Student: The target is the cytochrome c oxidase copper chaperone from leotiomyceta, possibly just one domain of it, with this sequence: MRSTAPAAPAPIQAVASPNADTTSKPKPCCVCKDEKSVRDECMLMSKAANPEEDCQTTIQQYRACMETFGFKV
The starting binder is a nanobody, numbered straight along its chain: QVQLVESGGGLVQAGGSLRLSCAASGYTDSIGIMGWFRQAPGKEREGVAAMYLDDGKTLYADSVKGRFTISRDKGKNTVYLQMDSLKPEDTATYYCAAFDDDYYNYKQPHWGQGTQVTVSS

Predicted structure:
Amino acid sequence: MRSTAPAAPAPIQAVASPNADTTSKPKPCCVCKDEKSVRDECMLMSKAANPEEDCQTTIQQYRACMETFGFKV
Amino acid sequence: QVQLVESGGGLVQAGGSLRLSCAASGYTDSIGIMGWFRQAPGKEREGVAAMYLDDGKTLYADSVKGRFTISRDKGKNTVYLQMDSLKPEDTATYYCAAFDDDYYNYKQPHWGQGTQVTVSS
Repeated sequence: MRSTAPAAPAPIQAVASPNADTTSKPKPCCVCKDEKSVRDECMLMSKAANPEEDCQTTIQQYRACMETFGFKV
Repeated sequence: QVQLVESGGGLVQAGGSLRLSCAASGYTDSIGIMGWFRQAPGKEREGVAAMYLDDGKTLYADSVKGRFTISRDKGKNTVYLQMDSLKPEDTATYYCAAFDDDYYNYKQPHWGQGTQVTVSS
């Protein structure tokens, strides 16, 4: 655990709000949209036999963004 | 369960047009993207067109830009692929696909059974 947050999210809001605004209630559908769009375009339109390999950079960028909101992809 | 039903395939002369339809039914609340893929015999399946259902953003393969148009019925999980200026190289089985929840990614889309499009010269 490299995060400074406690193990349990209940006493703090870190799981869903890394930008420190507690009035926000982000959902997986609704954050990191630019990063998701780039990944989706690569994956949907890749002509490679293994699009996942072709699109690794975009996959990692989306994953990294989602992790800042506490979502594992 | 999500069920996808394609229709509209067939045989058409080069330069002609076809319109494919794909209706999604069942537990469709989590579908975020619907699109069209195609596969010719002996080739890899490739993406043709896709649409984000929330805002209508579209994506197209370079090989079909300007000739194919993806659209949807307002208020329904039905998408269409209008295929104009068809070429023999567009001959393939066309599959509708639906992708759930944005963060599950691309791995397990829902697929239709496919509809054959054959373009004769």
Which part of the target does it face?

Tutor: Mostly one helix, whose target residues K33, K36, S37, R39, D40, E41, M43, L44 and M45 mix charge with grease. Beside it lie P28 and C29 in a loop, Y62 and M66 on a second helix, and V73 near the chain's end. The binder's CDR1 offers I33, which packs on D40 and L44. In CDR2, Y52 hydrogen-bonds to D40 and packs on it, K57 hydrogen-bonds to S37, and L59 packs on E41. In CDR3, F99 packs on L44, Y103 reaches P28, Y62, M66 and V73, and Y106 covers R39 and M43. Everything here, structures and rankings alike, is computed; nobody has measured binding.

Student: The first mutant carries three substitutions: I to S at position 33 in CDR1, D to L at position 54 in CDR2, and Y to F at position 103 in CDR3. How does it do?

Tutor: It scores below the starting design, which stays the best design so far. I33 and Y103 both had packing to lose, while D54 had no steady partner. With all three changed, the model finds no placement it can trust. S33 is smaller and more polar than I33, so it probably offers L44 less to pack on, but the three effects can't be separated.

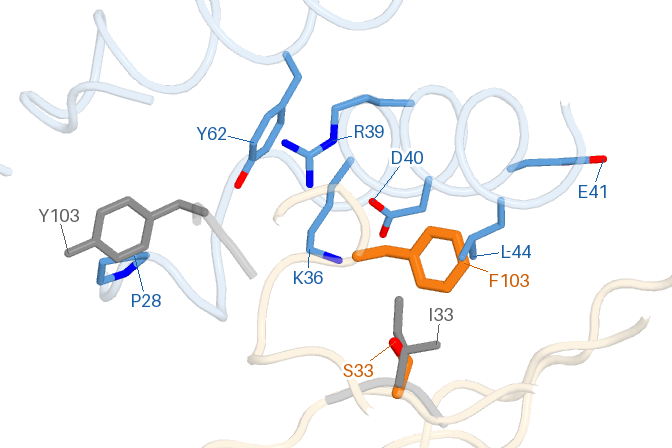
Y103F and I33S laid onto the earlier design's pose, with the old side chains gray, the new ones orange, and target residues P28, K36, R39, D40, E41, L44 and Y62 blue. Only one of the repeated predictions is pictured each time, with dashes for its possible hydrogen bonds; the text goes by what most predictions agree on, which may be fewer bonds.

Student: Now position 103 alone, from the same design: Y to N, a smaller, polar side chain.

Tutor: It ranks level with the best design so far, which is kept. Y103 packed on P28, Y62, M66 and V73; N103 gives up all four and instead makes a hydrogen bond from its backbone to R39. The new bond may offset the lost packing, which would suggest that the big ring is not essential here.

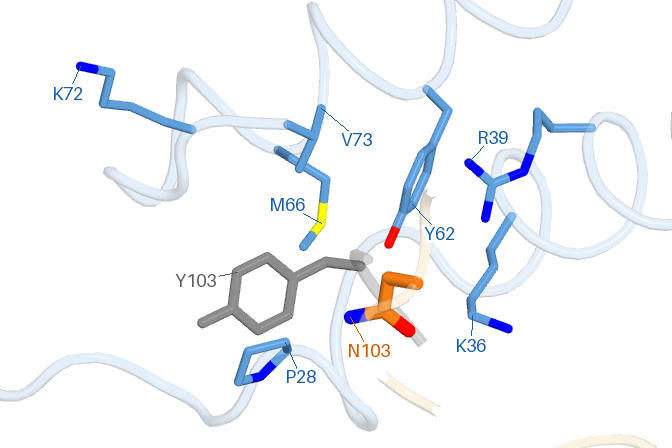
Y103N beside target residues P28, K36, R39, Y62, M66, K72 and V73.

Student: Next, four together: A to L at position 50, D to S at 54 and L to I at 59, all in CDR2, plus Y to E at 106 in CDR3.

Tutor: This mutant ranks lower, so the starting design still leads. Before, A50 lightly touched L44 and M45, L59 packed on E41, and Y106 packed on R39 and M43. Afterward the modelled pose is too uncertain to read. E106 swaps an aromatic ring for a charge, probably a poorer partner for greasy M43, though any of the four could be to blame.

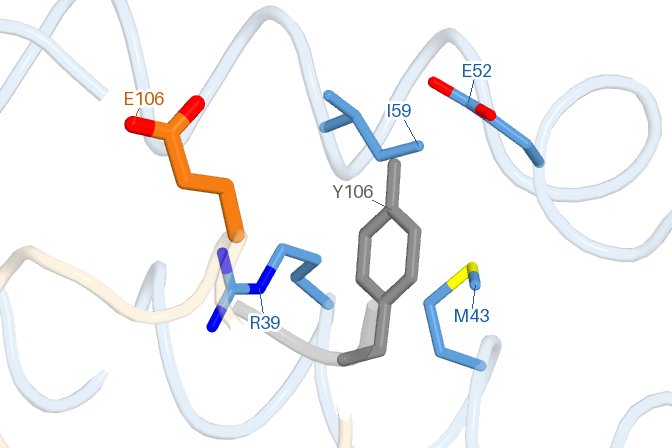
Y106E laid onto the earlier design's pose, near target residues R39, M43, E52 and I59.

Student: What about D to Y at position 102, in CDR3, by itself?

Tutor: No real change in rank, and the best design so far stands. D102 made a backbone hydrogen bond to R39. Y102 makes one to Y62 instead, and its ring packs on C29. One set of contacts seems to have been traded for another of similar worth.

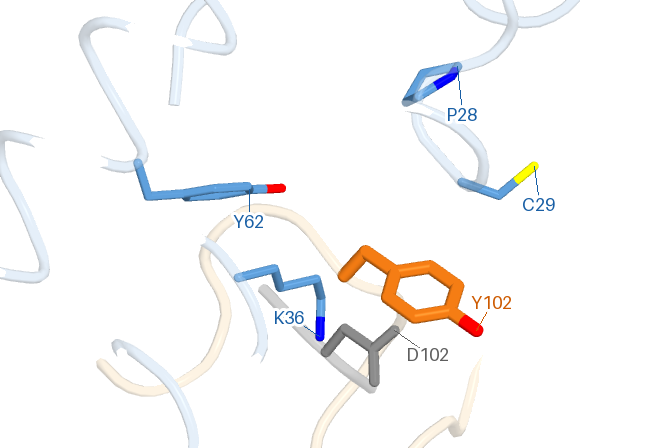
D102Y with target residues P28, C29, K36 and Y62.

Student: Then three gentle, greasy swaps: I to L at position 33, A to V at 50, and L to I at 59.

Tutor: Again it scores about even, and the starting design is kept. L33 touches D40 and L44 more lightly than I33 did, and Y52 no longer packs on D40. In return, V50 packs properly on L44 and M45, and I59 adds M45 to its contact with E41. These losses and gains may roughly cancel.

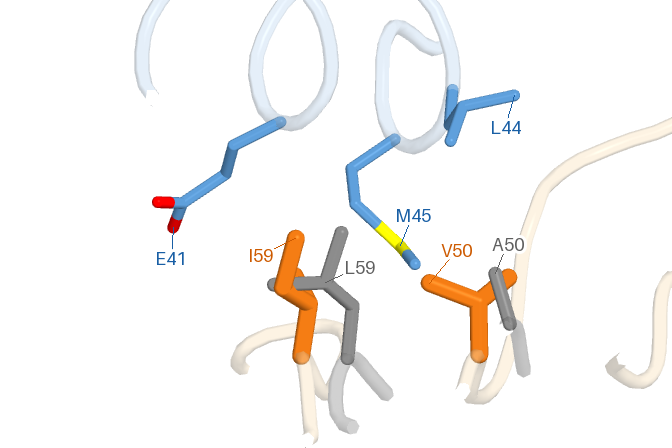
L59I and A50V against target residues E41, L44 and M45.

Student: Now a cluster in CDR3: Y to N at position 103, Y to G at 104 and Y to L at 106. That removes three aromatic rings.

Tutor: It scores above everything before it and becomes the best design so far, so N103, G104 and L106 carry forward. The modelled pose shifts. N103 packs on P28, G104 gives a backbone hydrogen bond to R39 where Y104 had no steady contact, and L106 packs on D40 instead of R39 and M43. The neighboring N105 now packs on V73, while E44 loses A49. Smaller side chains may let the loop settle differently. Y103N alone made no difference, so the gain seems to need one or both of the other changes.

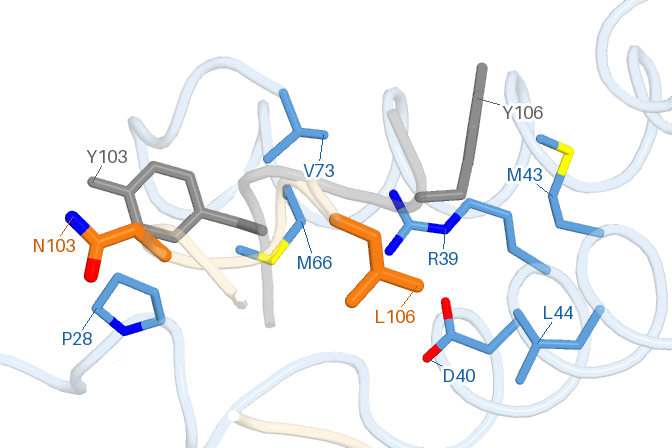
Y103N and Y106L near target residues P28, R39, D40, M43, L44, M66 and V73.

Student: From that new best, try Y to T at position 52, N to L at 103 and G to S at 104.

Tutor: It ranks far lower, and the best design so far is unchanged. Y52 had held D40 by a hydrogen bond and packing, N103 had packed on P28, and G104 had bonded to R39 through its backbone. None of these can be placed reliably in the mutant. T52 lacks the ring that packed on D40, a likely weakness, but the blame is shared among three changes.

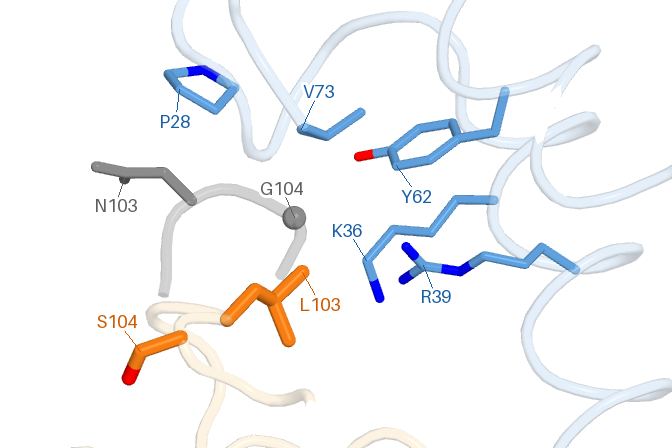
N103L and G104S laid onto the earlier design's pose, with target residues P28, K36, R39, Y62 and V73.

Student: And four at once: Y to F at position 52, L to I at 59, D to T at 101 and N to K at 105?

Tutor: Another large drop, so nothing is carried forward. In the best design so far, Y52 bonded to D40, L59 packed on E41, D101 formed a salt bridge with K36, and N105 packed on V73. The mutant has no dependable pose. F52 has no hydroxyl and T101 no charge, so neither side chain can replace the polar link it inherits, which may be part of the trouble.

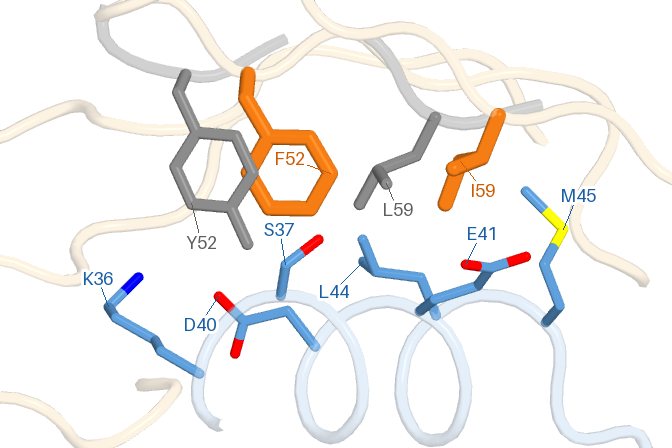
L59I and Y52F near target residues K36, S37, D40, E41, L44 and M45.

Student: Position 104 on its own now, G to L. A bare backbone gets a greasy side chain.

Tutor: It ranks higher and is the new best design so far, with L104 kept alongside N103 and L106. The backbone hydrogen bond to R39 survives, and L104 now packs on P28 and V73. The pose moves too: L106 gains R39 and L44, while I33 loses D40, and N103 and N105 lose their packing. As the only substitution, G104L earns the credit, probably by filling a greasy spot that glycine left open.

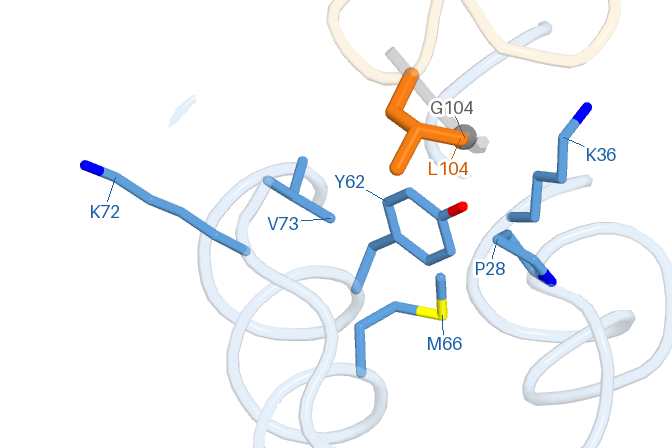
G104L among target residues P28, K36, Y62, M66, K72 and V73.

Student: Could rings do better there? L to Y at position 104, N to D at 105 and L to Y at 106.

Tutor: The mutant scores far below, and the leucines stay. Y104 still packs on V73 but loses P28 and the backbone bond to R39, and D105 loses N105's light touch on R39 and M43. Y106 keeps all of L106's packing and even adds hydrogen bonds to R39 and D40. So the extra bonds at 106 don't rescue the mutant; the bulkier Y104 may fit less well, though the three changes came together.

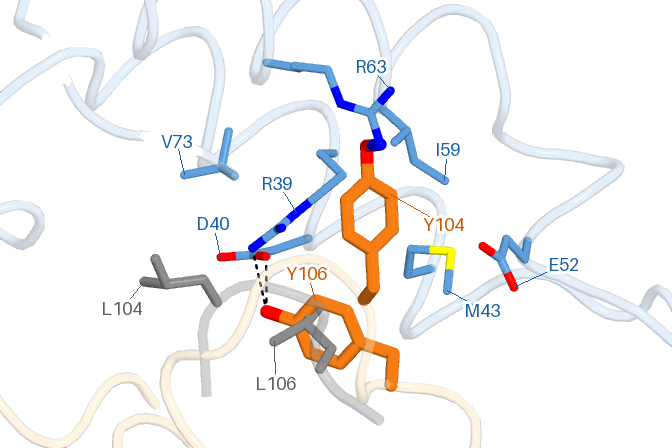
L106Y and L104Y with target residues R39, D40, M43, E52, I59, R63 and V73.

Student: Next, Y to R at position 52, K to L at 57 and L to V at 59 in CDR2, with L to W at 106 in CDR3.

Tutor: It ranks much lower, and the best design so far holds. Y52 bonded to D40, K57 to S37, L59 packed on E41, and L106 covered R39, D40, M43 and L44. No trustworthy pose remains. L57's side chain cannot hydrogen-bond to S37, one plausible cost among four changes.

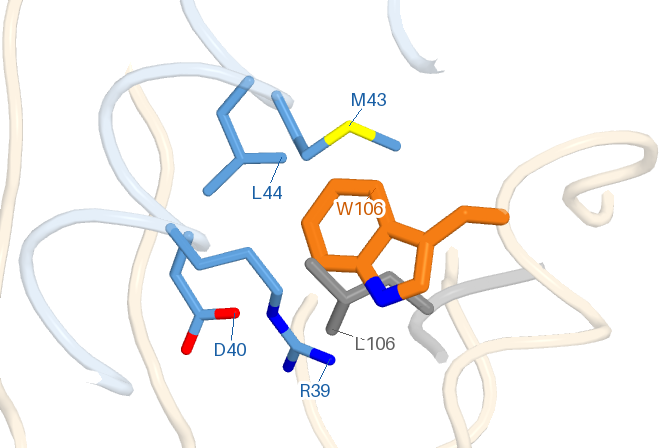
L106W near target residues R39, D40, M43 and L44.

Student: I to H at position 33, A to E at 50, L to M at 104?

Tutor: Far below again, with no change of leader. I33 packed on L44, A50 brushed L44 and M45, and L104 held P28, V73 and R39. The model can't place the mutant with confidence. E50 would put a charge beside greasy L44 and M45, a likely mismatch, but nothing here isolates it.

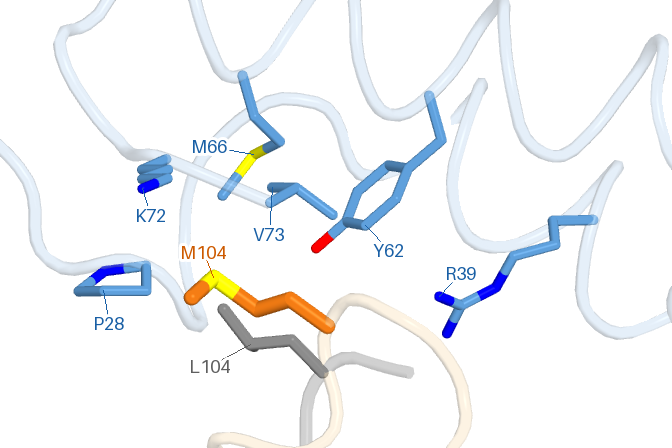
L104M with target residues P28, R39, Y62, M66, K72 and V73.

Student: One subtle change, then: L to I at position 104, the same atoms branched differently.

Tutor: It scores below, so L104 stays. I104 keeps P28 and the backbone hydrogen bond to R39, but swaps V73 for K36. Greasy V73 is probably the better partner for such a side chain. Since nothing else changed, the loss belongs to this substitution.

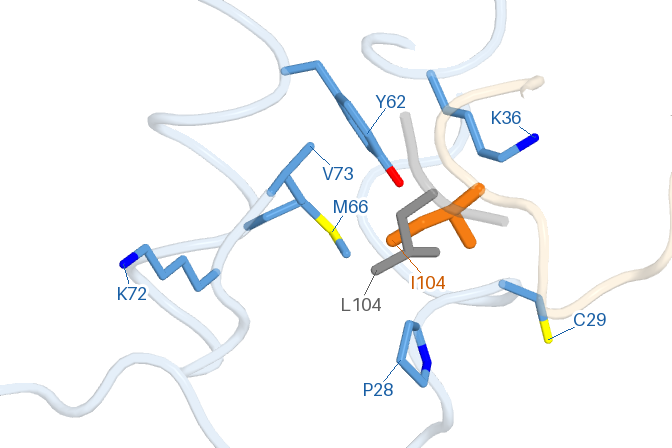
L104I near target residues P28, C29, K36, Y62, M66, K72 and V73.

Student: The same L to I at 104, now joined by A to S at 50, L to I at 59 and F to W at 99?

Tutor: It falls far below the best design so far. Yet S50 and W99 keep the old contacts, I59 adds M45, and E46 gains a salt bridge with K47. The losses are V73 at position 104 and I33's packing on L44. L104I already cost something alone, but the contacts don't explain so large a drop.

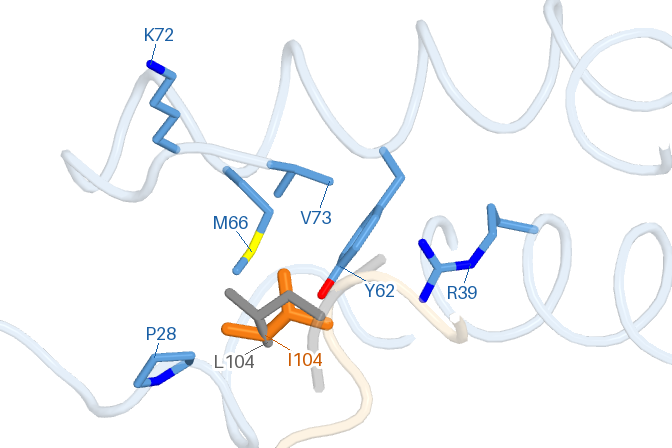
L104I with target residues P28, R39, Y62, M66, K72 and V73.

Student: Now four scattered changes: S to G at position 30, I to L at 33, D to E at 101 and K to G at 107.

Tutor: This one ranks higher and takes over as the best design so far, carrying all four forward. The direct changes look unpromising: L33 only grazes D40 and L44, E101 grazes C29, and G107 loses K107's salt bridge with E52. The gains lie elsewhere: D54 pairs with K33, Y52 packs on S37, and G47 bonds backbone to backbone with L44. The pairing of opposite charges at D54 may help, but no single substitution can claim the improvement.

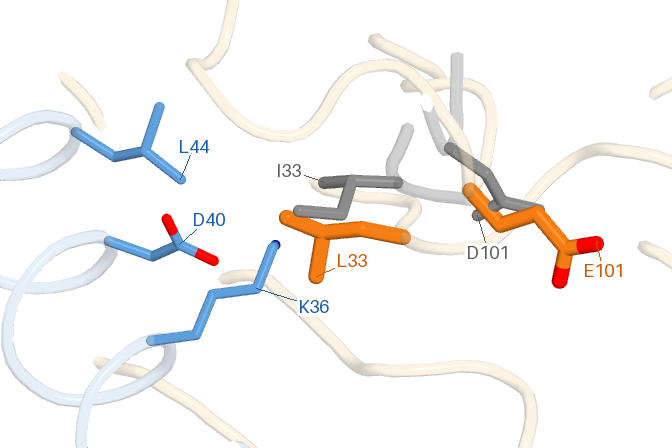
I33L and D101E with target residues K36, D40 and L44.

Student: From there, L to T at position 53, T to A at 58, and L back to G at 104.

Tutor: It ranks about level, so the best design so far is kept. Positions 53 and 58 have no steady contact before or after. G104 loses P28 and V73 but bonds through its backbone to both R39 and Y62. D55 gains a salt bridge with K33, and Y60 a backbone bond to E41, while L106 lets go of L44. The new polar contacts may make up for the lost packing.

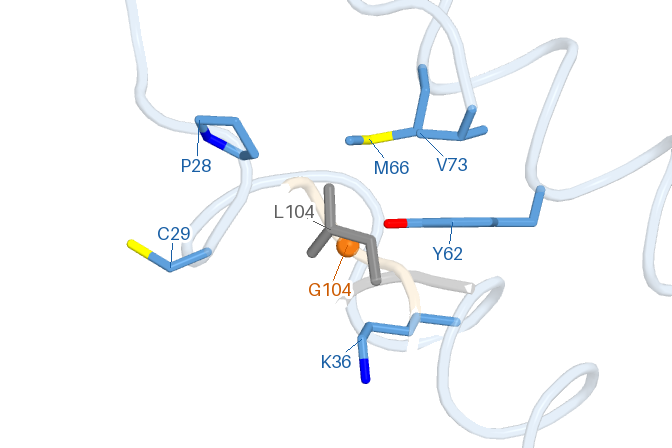
L104G near target residues P28, C29, K36, Y62, M66 and V73.

Student: And Y to P at position 52, K to E at 57, L to F at 59 and L to M at 104?

Tutor: It scores far below, and the leader is untouched. Y52 and K57 both worked on S37, with Y52 also bonded to D40; L59 packed on D40 and E41, and L104 on P28 and V73. The mutant has no reliable pose. P52 has neither ring nor hydroxyl to replace what Y52 did, a probable cost, though four changes share the result.

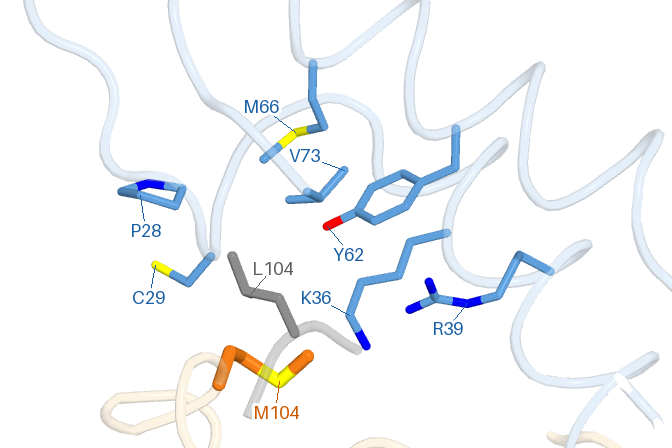
L104M laid onto the earlier design's pose, with target residues P28, C29, K36, R39, Y62, M66 and V73.

Student: So which design finishes on top?

Tutor: The one that gained G30, L33, E101 and G107, on top of N103, L104 and L106. It ranks far higher than the start, with a confidently modelled interface: QVQLVESGGGLVQAGGSLRLSCAASGYTDGIGLMGWFRQAPGKEREGVAAMYLDDGKTLYADSVKGRFTISRDKGKNTVYLQMDSLKPEDTATYYCAAFDEDNLNLGQPHWGQGTQVTVSS

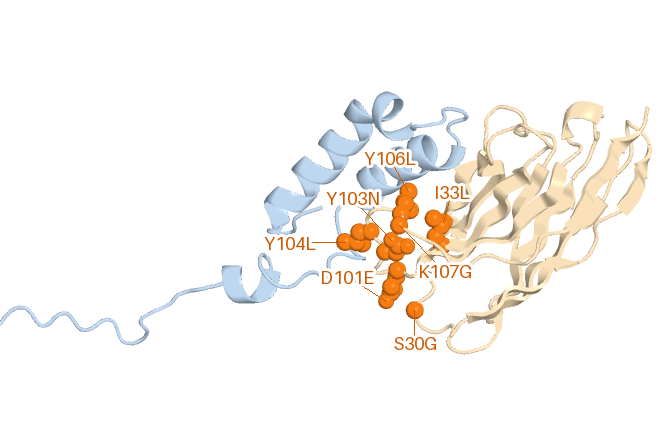
The whole final complex, target pale blue and binder pale orange, with the side chains that differ from the start as orange spheres.

Student: What does this target want from a binder, then?

Tutor: The predictions favor a greasy center with polar contacts around it. Position 104 gives the clearest lesson: leucine, packed on P28 and V73, beat glycine and isoleucine in single swaps, although glycine later drew level in company. At 106, leucine on D40 and L44 is favored; E, Y and W appeared only in losing groups. F99 on L44 is worth keeping, since its one replacement, W, came in a mutant that fell far.

In CDR2, the predictions favor Y52, with its ring and hydroxyl, for D40 and S37, K57 for S37, and a greasy L59 by D40 and E41. Every mutant that changed Y52 or K57 fell far, always alongside other changes. I59 held level once but otherwise sat in losing groups. D54 is best left acidic to pair with K33. What to avoid, with less certainty, is a charge at position 50 or polar side chains at 33, and assuming that more rings or more contacts mean a better rank.